# Designing a minibinder for FlgB

The target is FlgB, a flagellar basal body rod protein from Eubacteriales. Its site is a long, mostly helical surface, met by the two helices of a 69-residue binder.

Target sequence: MFFDSKTLNALEAGVSATWQQQQLHLQNMANVSTPGYKAKSMVFEEVLAGTKPTGTYKAEIVERTDTQVRADGNNVDSDVESMELYKAYVQYSMLMDKVSGEFKNYQTVLNSSIK

Starting binder: SAEILRPILEKQQKYIDKLRPWVAFLEEQAAAGGGEADPLRRRFERRLKSSEEQYAELEKIFEKIERRQ

Structure prediction before any mutation:
């Protein structure tokens, strides 16, 4: 009657990663005026078994290179960082909603089995 | 801007508010002899604690961004 611990593990890993992603973009935004600061982002790449997708992803933190570097060396673009923050927030929210759904299913099964 | 940060804070608070009764439910199941409920309770209790810490971090960063804007 217990929801799959592998599912919970995957959901918690995703929640943690998308939370870290939100913090990363918030840190970039907080450093929009810091001379020499380079914005960082988290990318997720699917792990392959040979040429086949595994459905498992790894996270890497990379320096952003697709924005203009200003005279002080800073490359933070507030509009870009706000959009990336929003995307990370949406992903985090979807994963937390899935955790909520799994917990509700667990409660329902337990309550039904008491009969 | 404040328009994007406010919803993020509100959503985090909403999850904190969900996690508390879930931990309480699992405590009750563990006390009733549900052997697998206590490991889950510990996991969700850690999630609750980290979510509260994350909220405090969000508030600090939000204030810094607003002052620099």
């Amino acid at each position: 009657m217990f929801f799959d611990s592998k599912t919970l593990n995957a959901l918690e890993a995703g929640v943690s990663a998308t939370w870290q992603q939100q913090q990363l973009h918030l840190q970039n935004m907080a450093n929009v005026s810091t001379p020499g600061y380079k914005a960082k982002s988290m990318v997720f790449e699917e792990v392959l078994a040979g040429t086949k997708p595994t459905g498992t992803y790894k996270a890497e933190i990379v320096e952003r290179t697709d924005t203009q570097v200003r005279a002080d060396g800073n490359n933070v673009d507030s509009d870009v960082e706000s959009m990336e923050l929003y995307k990370a927030y949406v992903q985090y929210s979807m994963l937390m909603d899935k955790v909520s759904g799994e917990f509700k299913n667990y409660q329902t099964v337990l309550n039904s089995s008491i009969k | 801007s404040a328009e994007i940060l406010r919803p993020i804070l509100e959503k985090q608070q909403k999850y904190i508010d969900k996690l508390r009764p879930w931990v309480a439910f699992l405590e009750e199941q563990a006390a009733a002899g549900g052997g697998e409920a206590d490991p889950l309770r510990r996991r969700f209790e850690r999630r609750l604690k980290s979510s509260e810490e994350q909220y405090a971090e969000l508030e600090k960063i939000f204030e810094k961004i607003e002052r620099r804007q």

All structures and outcomes here are computed, and none is confirmed by experiment. Each variant makes substitutions in the binder, working from the running best, initially the starting design.

## Along the binder's helices

Problem: Binder L40 touches target F3 and Y106, while binder R68 grazes A30 and T34. Would L40A+R68M make a stronger or weaker candidate?

Solution: Neither; it seems equivalent in prediction and is not kept. A40 retains only target F3 and M68 settles against A30, so loss and gain may cancel.

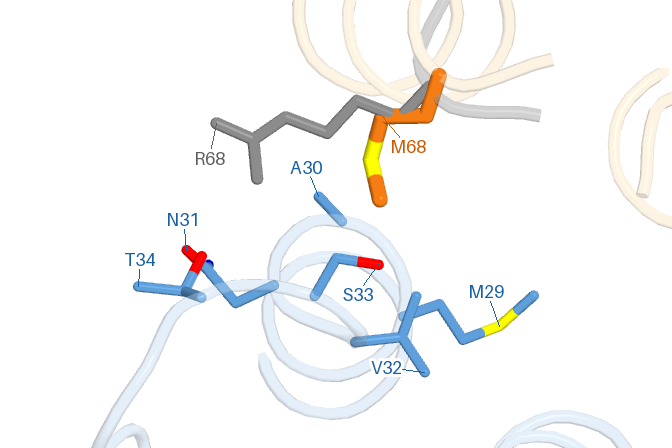
R68M near target A30 and T34, with the old side chain gray, the new orange and target residues blue. Each close-up shows one of several predicted models, with close polar atoms joined by dashes; the text follows the consensus of the predictions, so the two can differ.

Problem: Binder Q12 touches target W19 and hydrogen-bonds to Y92; binder L26 meets F103 and Y106. True or false: Q12E+L26F costs predicted binding.

Solution: True, modelled binding is lost. No reliable pose emerges, leaving the cause open.

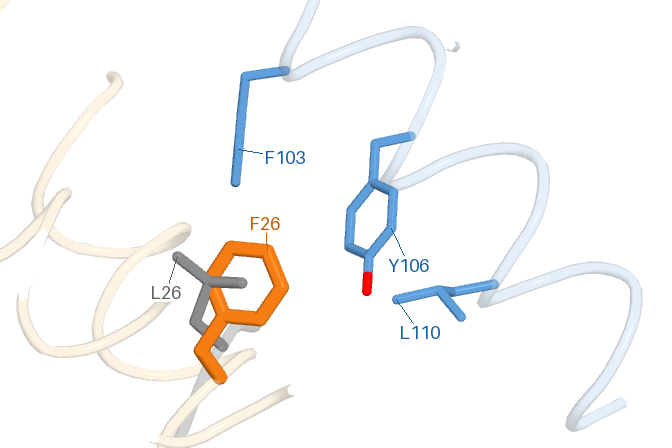
L26F beside target F103, Y106 and L110.

Problem: Binder L5 contacts target L26, and binder I65 contacts M29 and A30. Assess whether L5W+I65Y damages predicted binding.

Solution: It does; computed binding suffers greatly. The binder cannot be placed confidently, perhaps because large rings crowd this patch.

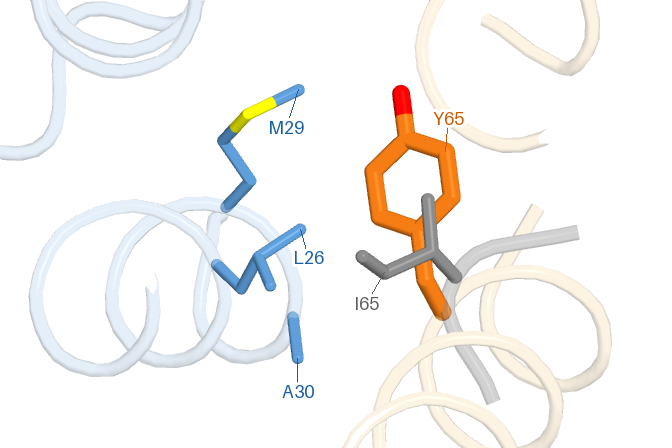
I65Y beside target L26, M29 and A30.

Problem: Binder I8 rests on target L85 and Y89; binder E57 hydrogen-bonds to Q23. Would I8M+E57N make a stronger or weaker candidate?

Solution: Much weaker, the prediction suggests. The pose is too uncertain to show why.

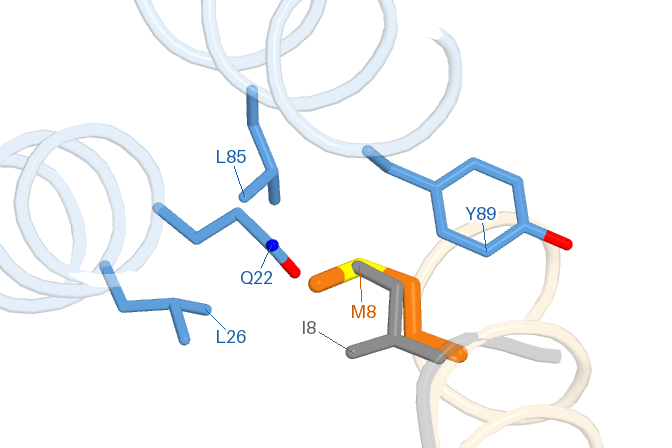
I8M near target L85 and Y89.

## Around target F103

Problem: Binder W22 covers target V99, S100 and F103; binder F44 touches F3, L8 and F103. True or false: W22E+F44Y costs predicted binding.

Solution: False; modelled binding rises greatly, and this becomes the running best. E22 keeps target F103, and Y44 keeps F3 and F103. Far away, binder F62 and R68 gain packing on target L26 and A30, so the whole binder may sit better.

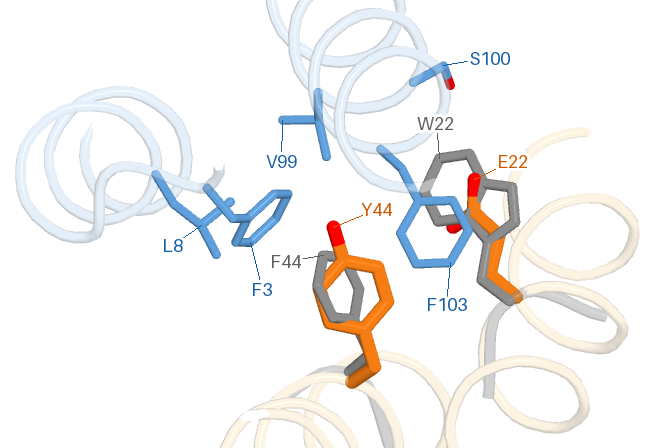
W22E+F44Y among target F3, L8, V99, S100 and F103.

Problem: Binder F25 lies against target F103, Y106, Q107 and L110; binder Y44 meets F3 and F103. Assess whether F25W+Y44F damages predicted binding.

Solution: It doesn't; computed binding improves, and both substitutions are kept. W25 has the same partners, possibly covering them better with its larger ring, while F44 touches target V99 and F103. Tyrosine at 44 is thus unnecessary for improving on the start.

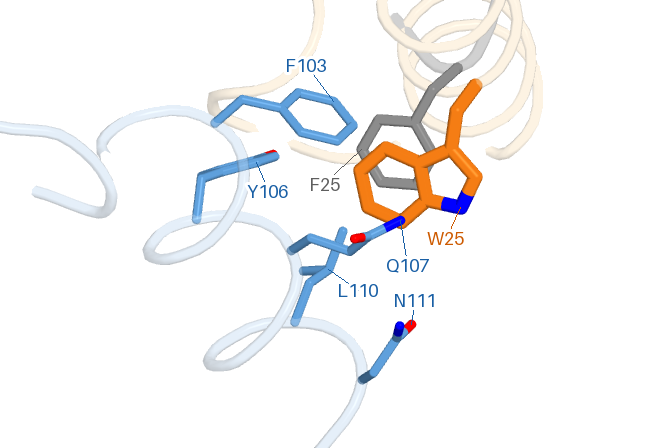
F25W against target F103, Y106, Q107 and L110.

## Target W19, Y89 and the flanking patches

Problem: Binder L26 touches target F103 and Y106; binder Q54 rests on W19. Would L26M+Q54H make a stronger or weaker candidate?

Solution: Far weaker, as modelled. Without a dependable pose, contacts offer no explanation.

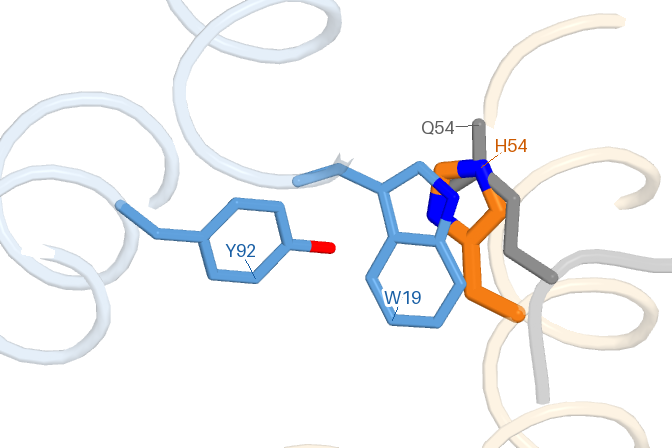
Q54H near target W19 and Y92.

Problem: Binder K11 touches target Y89. Binder R43 touches target L8, hydrogen-bonds to N9 and forms a salt bridge with E12. True or false: K11Y+R43N costs predicted binding.

Solution: True, the computed loss is large. Y11 still meets target Y89, but N43 offers only a hydrogen bond to E12. Losing arginine's reach and charge is a plausible cause.

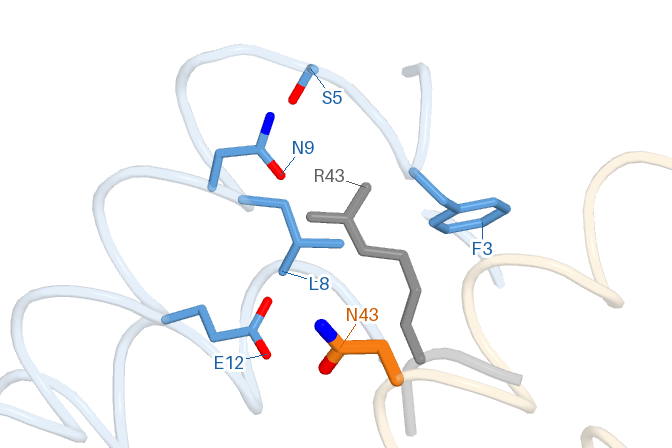
R43N near target L8, N9 and E12.

Problem: Binder K11 contacts target Y89, and binder E22 contacts F103. Assess whether K11E+E22V damages predicted binding.

Solution: It does; modelled binding suffers badly, with no trustworthy pose. E11 might repel target D97, which pairs with K11 in the starting design.

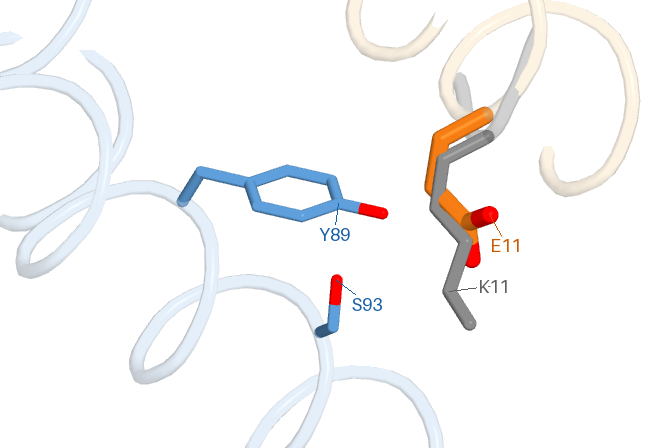
K11E near target Y89 and S93.

Problem: Binder L26 meets target F103 and Y106; binder I61 meets target L26 and Q27. Would L26Y+I61L make a stronger or weaker candidate?

Solution: Much weaker, by prediction. Y26 hydrogen-bonds to the target backbone at F103 and Q107, but binder E22 and W25 lose F103, and L61 loses Q27. The new bonds apparently cannot repay the disturbed packing.

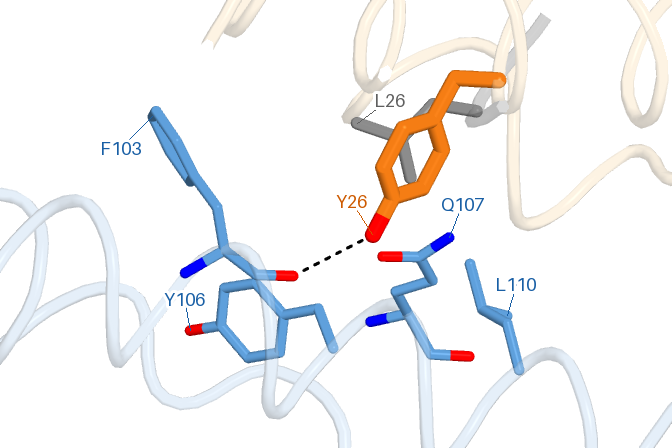
L26Y among target F103, Y106, Q107 and L110.

Problem: Binder E22 touches target F103, and binder R68 touches A30. True or false: E22N+R68K costs predicted binding.

Solution: True, modelled binding falls sharply. N22 keeps target F103, and K68 hydrogen-bonds to the A30 backbone. Binder K18 loses target S100 and binder A37 its bond to Y106, but these shifts hardly explain such a drop.

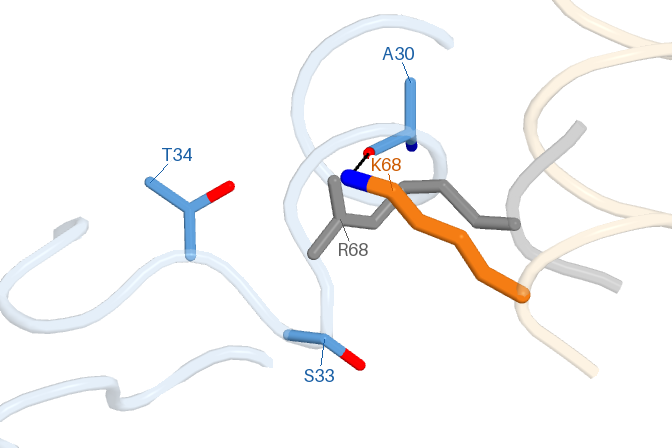
R68K near target A30, S33 and T34.

Problem: Binder Q54 rests on target W19, and binder F62 on target L26. Assess whether Q54L+F62Y damages predicted binding.

Solution: It doesn't; computed binding is stable, and the running best stands. L54 reaches target W19, Q22 and Y92 while Y62 has no lasting contact, possibly an even trade.

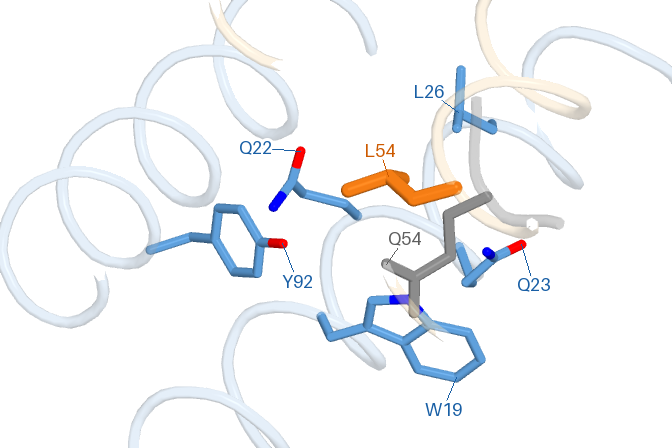
Q54L near target W19, Q22 and Y92, with the old binder laid onto the new pose.

Problem: Binder Q54 touches target W19; binder I61 touches target L26 and Q27. Would Q54F+I61M make a stronger or weaker candidate?

Solution: Far weaker, the prediction indicates. F54 adds target Q22 and Q23, and M61 keeps its partners, but binder E57 and L58 lose W19. The new ring may displace its neighbours.

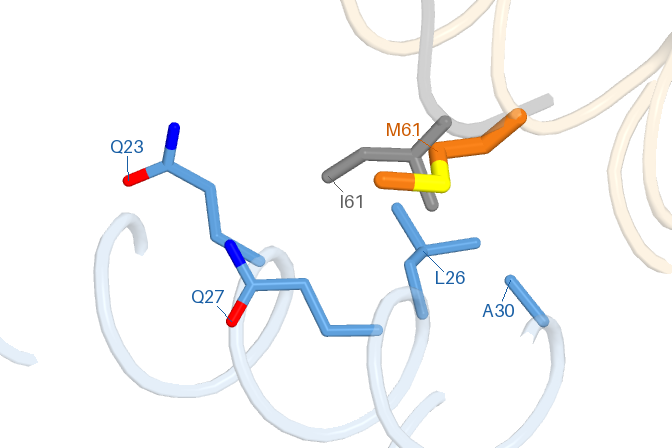
I61M beside target L26 and Q27.

## The middle of the site and its two ends

Problem: Binder L5 only brushes target L26, M29 and L85. Binder Y15 covers target Y92, S93, M96 and D97, hydrogen-bonding to D97 and the S93 backbone. True or false: L5I+Y15I costs predicted binding.

Solution: False; it gains modelled binding and becomes the running best. I5 packs where leucine brushed, and I15 meets target Y89, S93 and M96. Binder Q12 moves its hydrogen bond from target Y92 to Q22. Closer nonpolar packing may outweigh tyrosine's lost bonds.

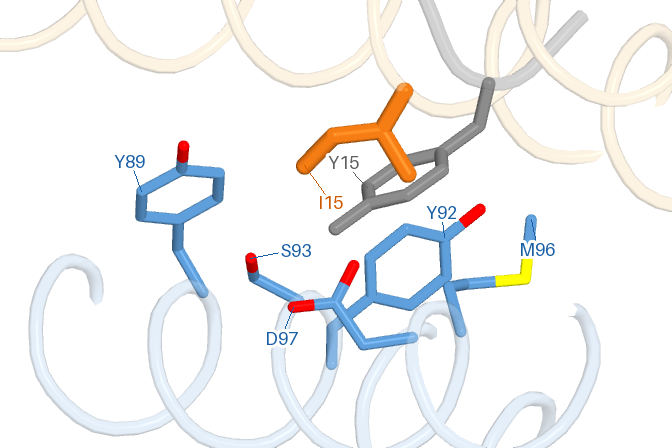
Y15I among target Y89, Y92, S93, M96 and D97.

Problem: Binder R43 engages target L8, N9 and E12; binder R68 hydrogen-bonds to the A30 backbone. Assess whether R43E+R68Y damages predicted binding.

Solution: It does; computed binding suffers severely. E43 puts negative charge beside target E12, probably turning attraction into repulsion, and Y68 merely grazes target S33.

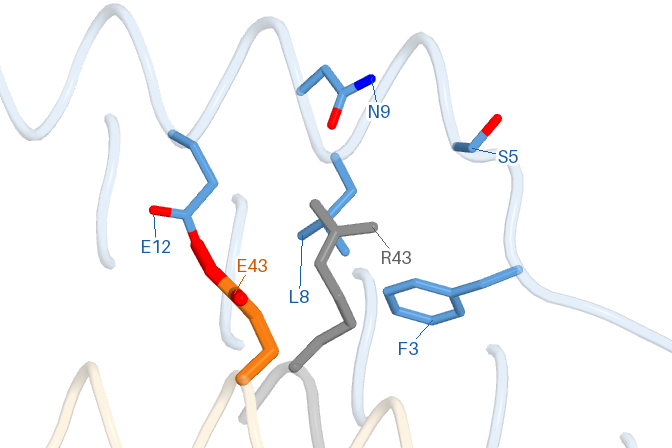
R43E near target L8, N9 and E12.

Problem: Binder E22 touches target F103 and hydrogen-bonds to S100; binder S51 skims Y92 and M96. Would E22Y+S51V make a stronger or weaker candidate?

Solution: Much weaker, as computed, with no convincing placement. A bulky ring may fit poorly at 22, consistent with the gain when tryptophan leaves, though neither variant isolates that position.

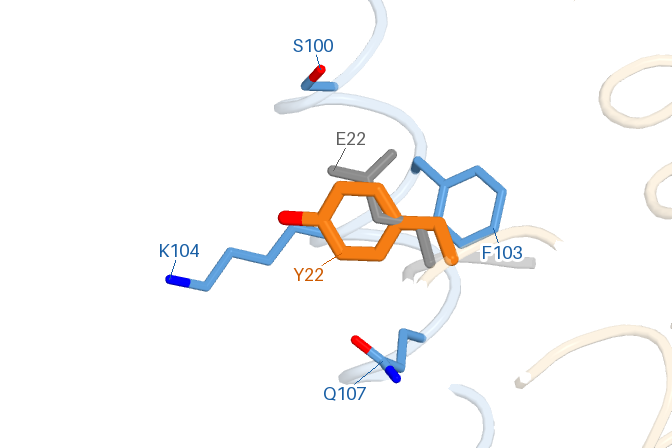
E22Y near target S100 and F103.

Problem: Binder A37 touches target Y106 and bonds to it through its own backbone; binder P39 touches F3. True or false: A37I+P39L costs predicted binding.

Solution: False; modelled binding is retained, though the variant is not kept. I37 shifts to target L110 and L39 finds no steady partner. New packing of binder F44 on target L8 may help offset the losses.

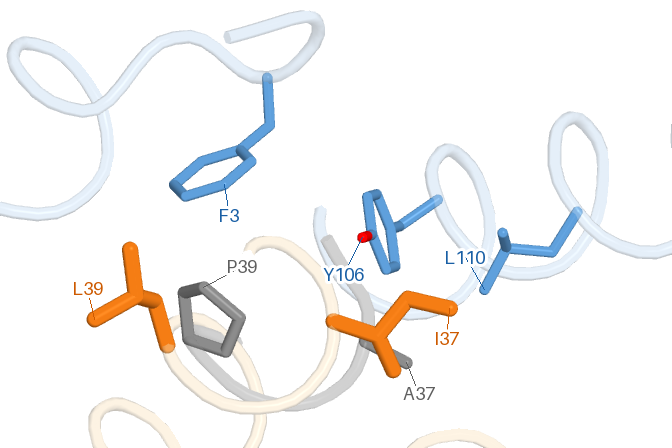
A37I+P39L near target F3, Y106 and L110.

Problem: Binder Q12 hydrogen-bonds to target Q22 and touches Y89 and Y92; binder I15 meets Y89, S93 and M96. Assess whether Q12M+I15Y damages predicted binding.

Solution: It does; computed binding drops steeply. Y15 regains its earlier bonds, but M12 keeps only target Y92, and binder I5 loses M29 and L85. The missing glutamine bond and looser packing may both contribute.

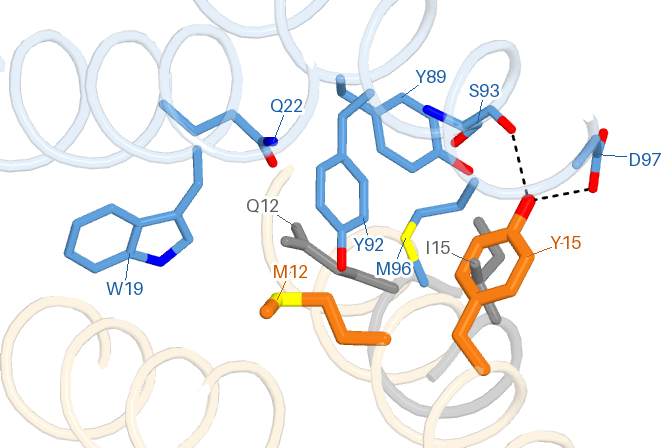
Q12M+I15Y near target Q22, Y89, Y92, S93 and D97.

## What FlgB wants from a binder

The overall best carries L5I+Y15I+W22E+F25W. It has a confidently modelled interface and is predicted to bind far better than the start.

Final binder: SAEIIRPILEKQQKIIDKLRPEVAWLEEQAAAGGGEADPLRRRFERRLKSSEEQYAELEKIFEKIERRQ

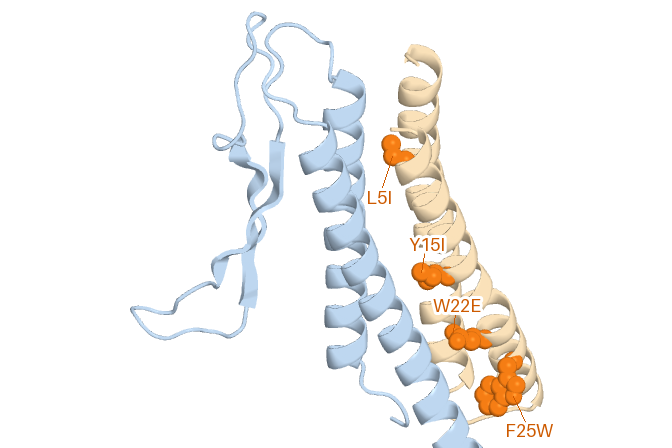
The final complex, with the target pale blue, the binder pale orange and side chains that differ from the start as orange spheres.

Because substitutions come in pairs, preferences at single positions are inferences. The predictions favor branched nonpolar side chains along much of the binder: I5, I8 and I15 on the target stretch from L85 to M96, and L58, I61 and I65 on the stretch from W19 to A30. Around target F103, they favor binder W25, L26 and F44, with glutamate at 22 hydrogen-bonding to target S100. They also favor glutamine at binder 12 for hydrogen bonding, and a long, positive arginine at 43 facing target E12.

The predictions argue against negative charge at binder 11 or 43, and against aromatic rings at 5, 22, 26 or 65. Binder 37, 39 and 40 appear more tolerant. Overall, they favor preserving neighbouring packing over adding contacts at one position.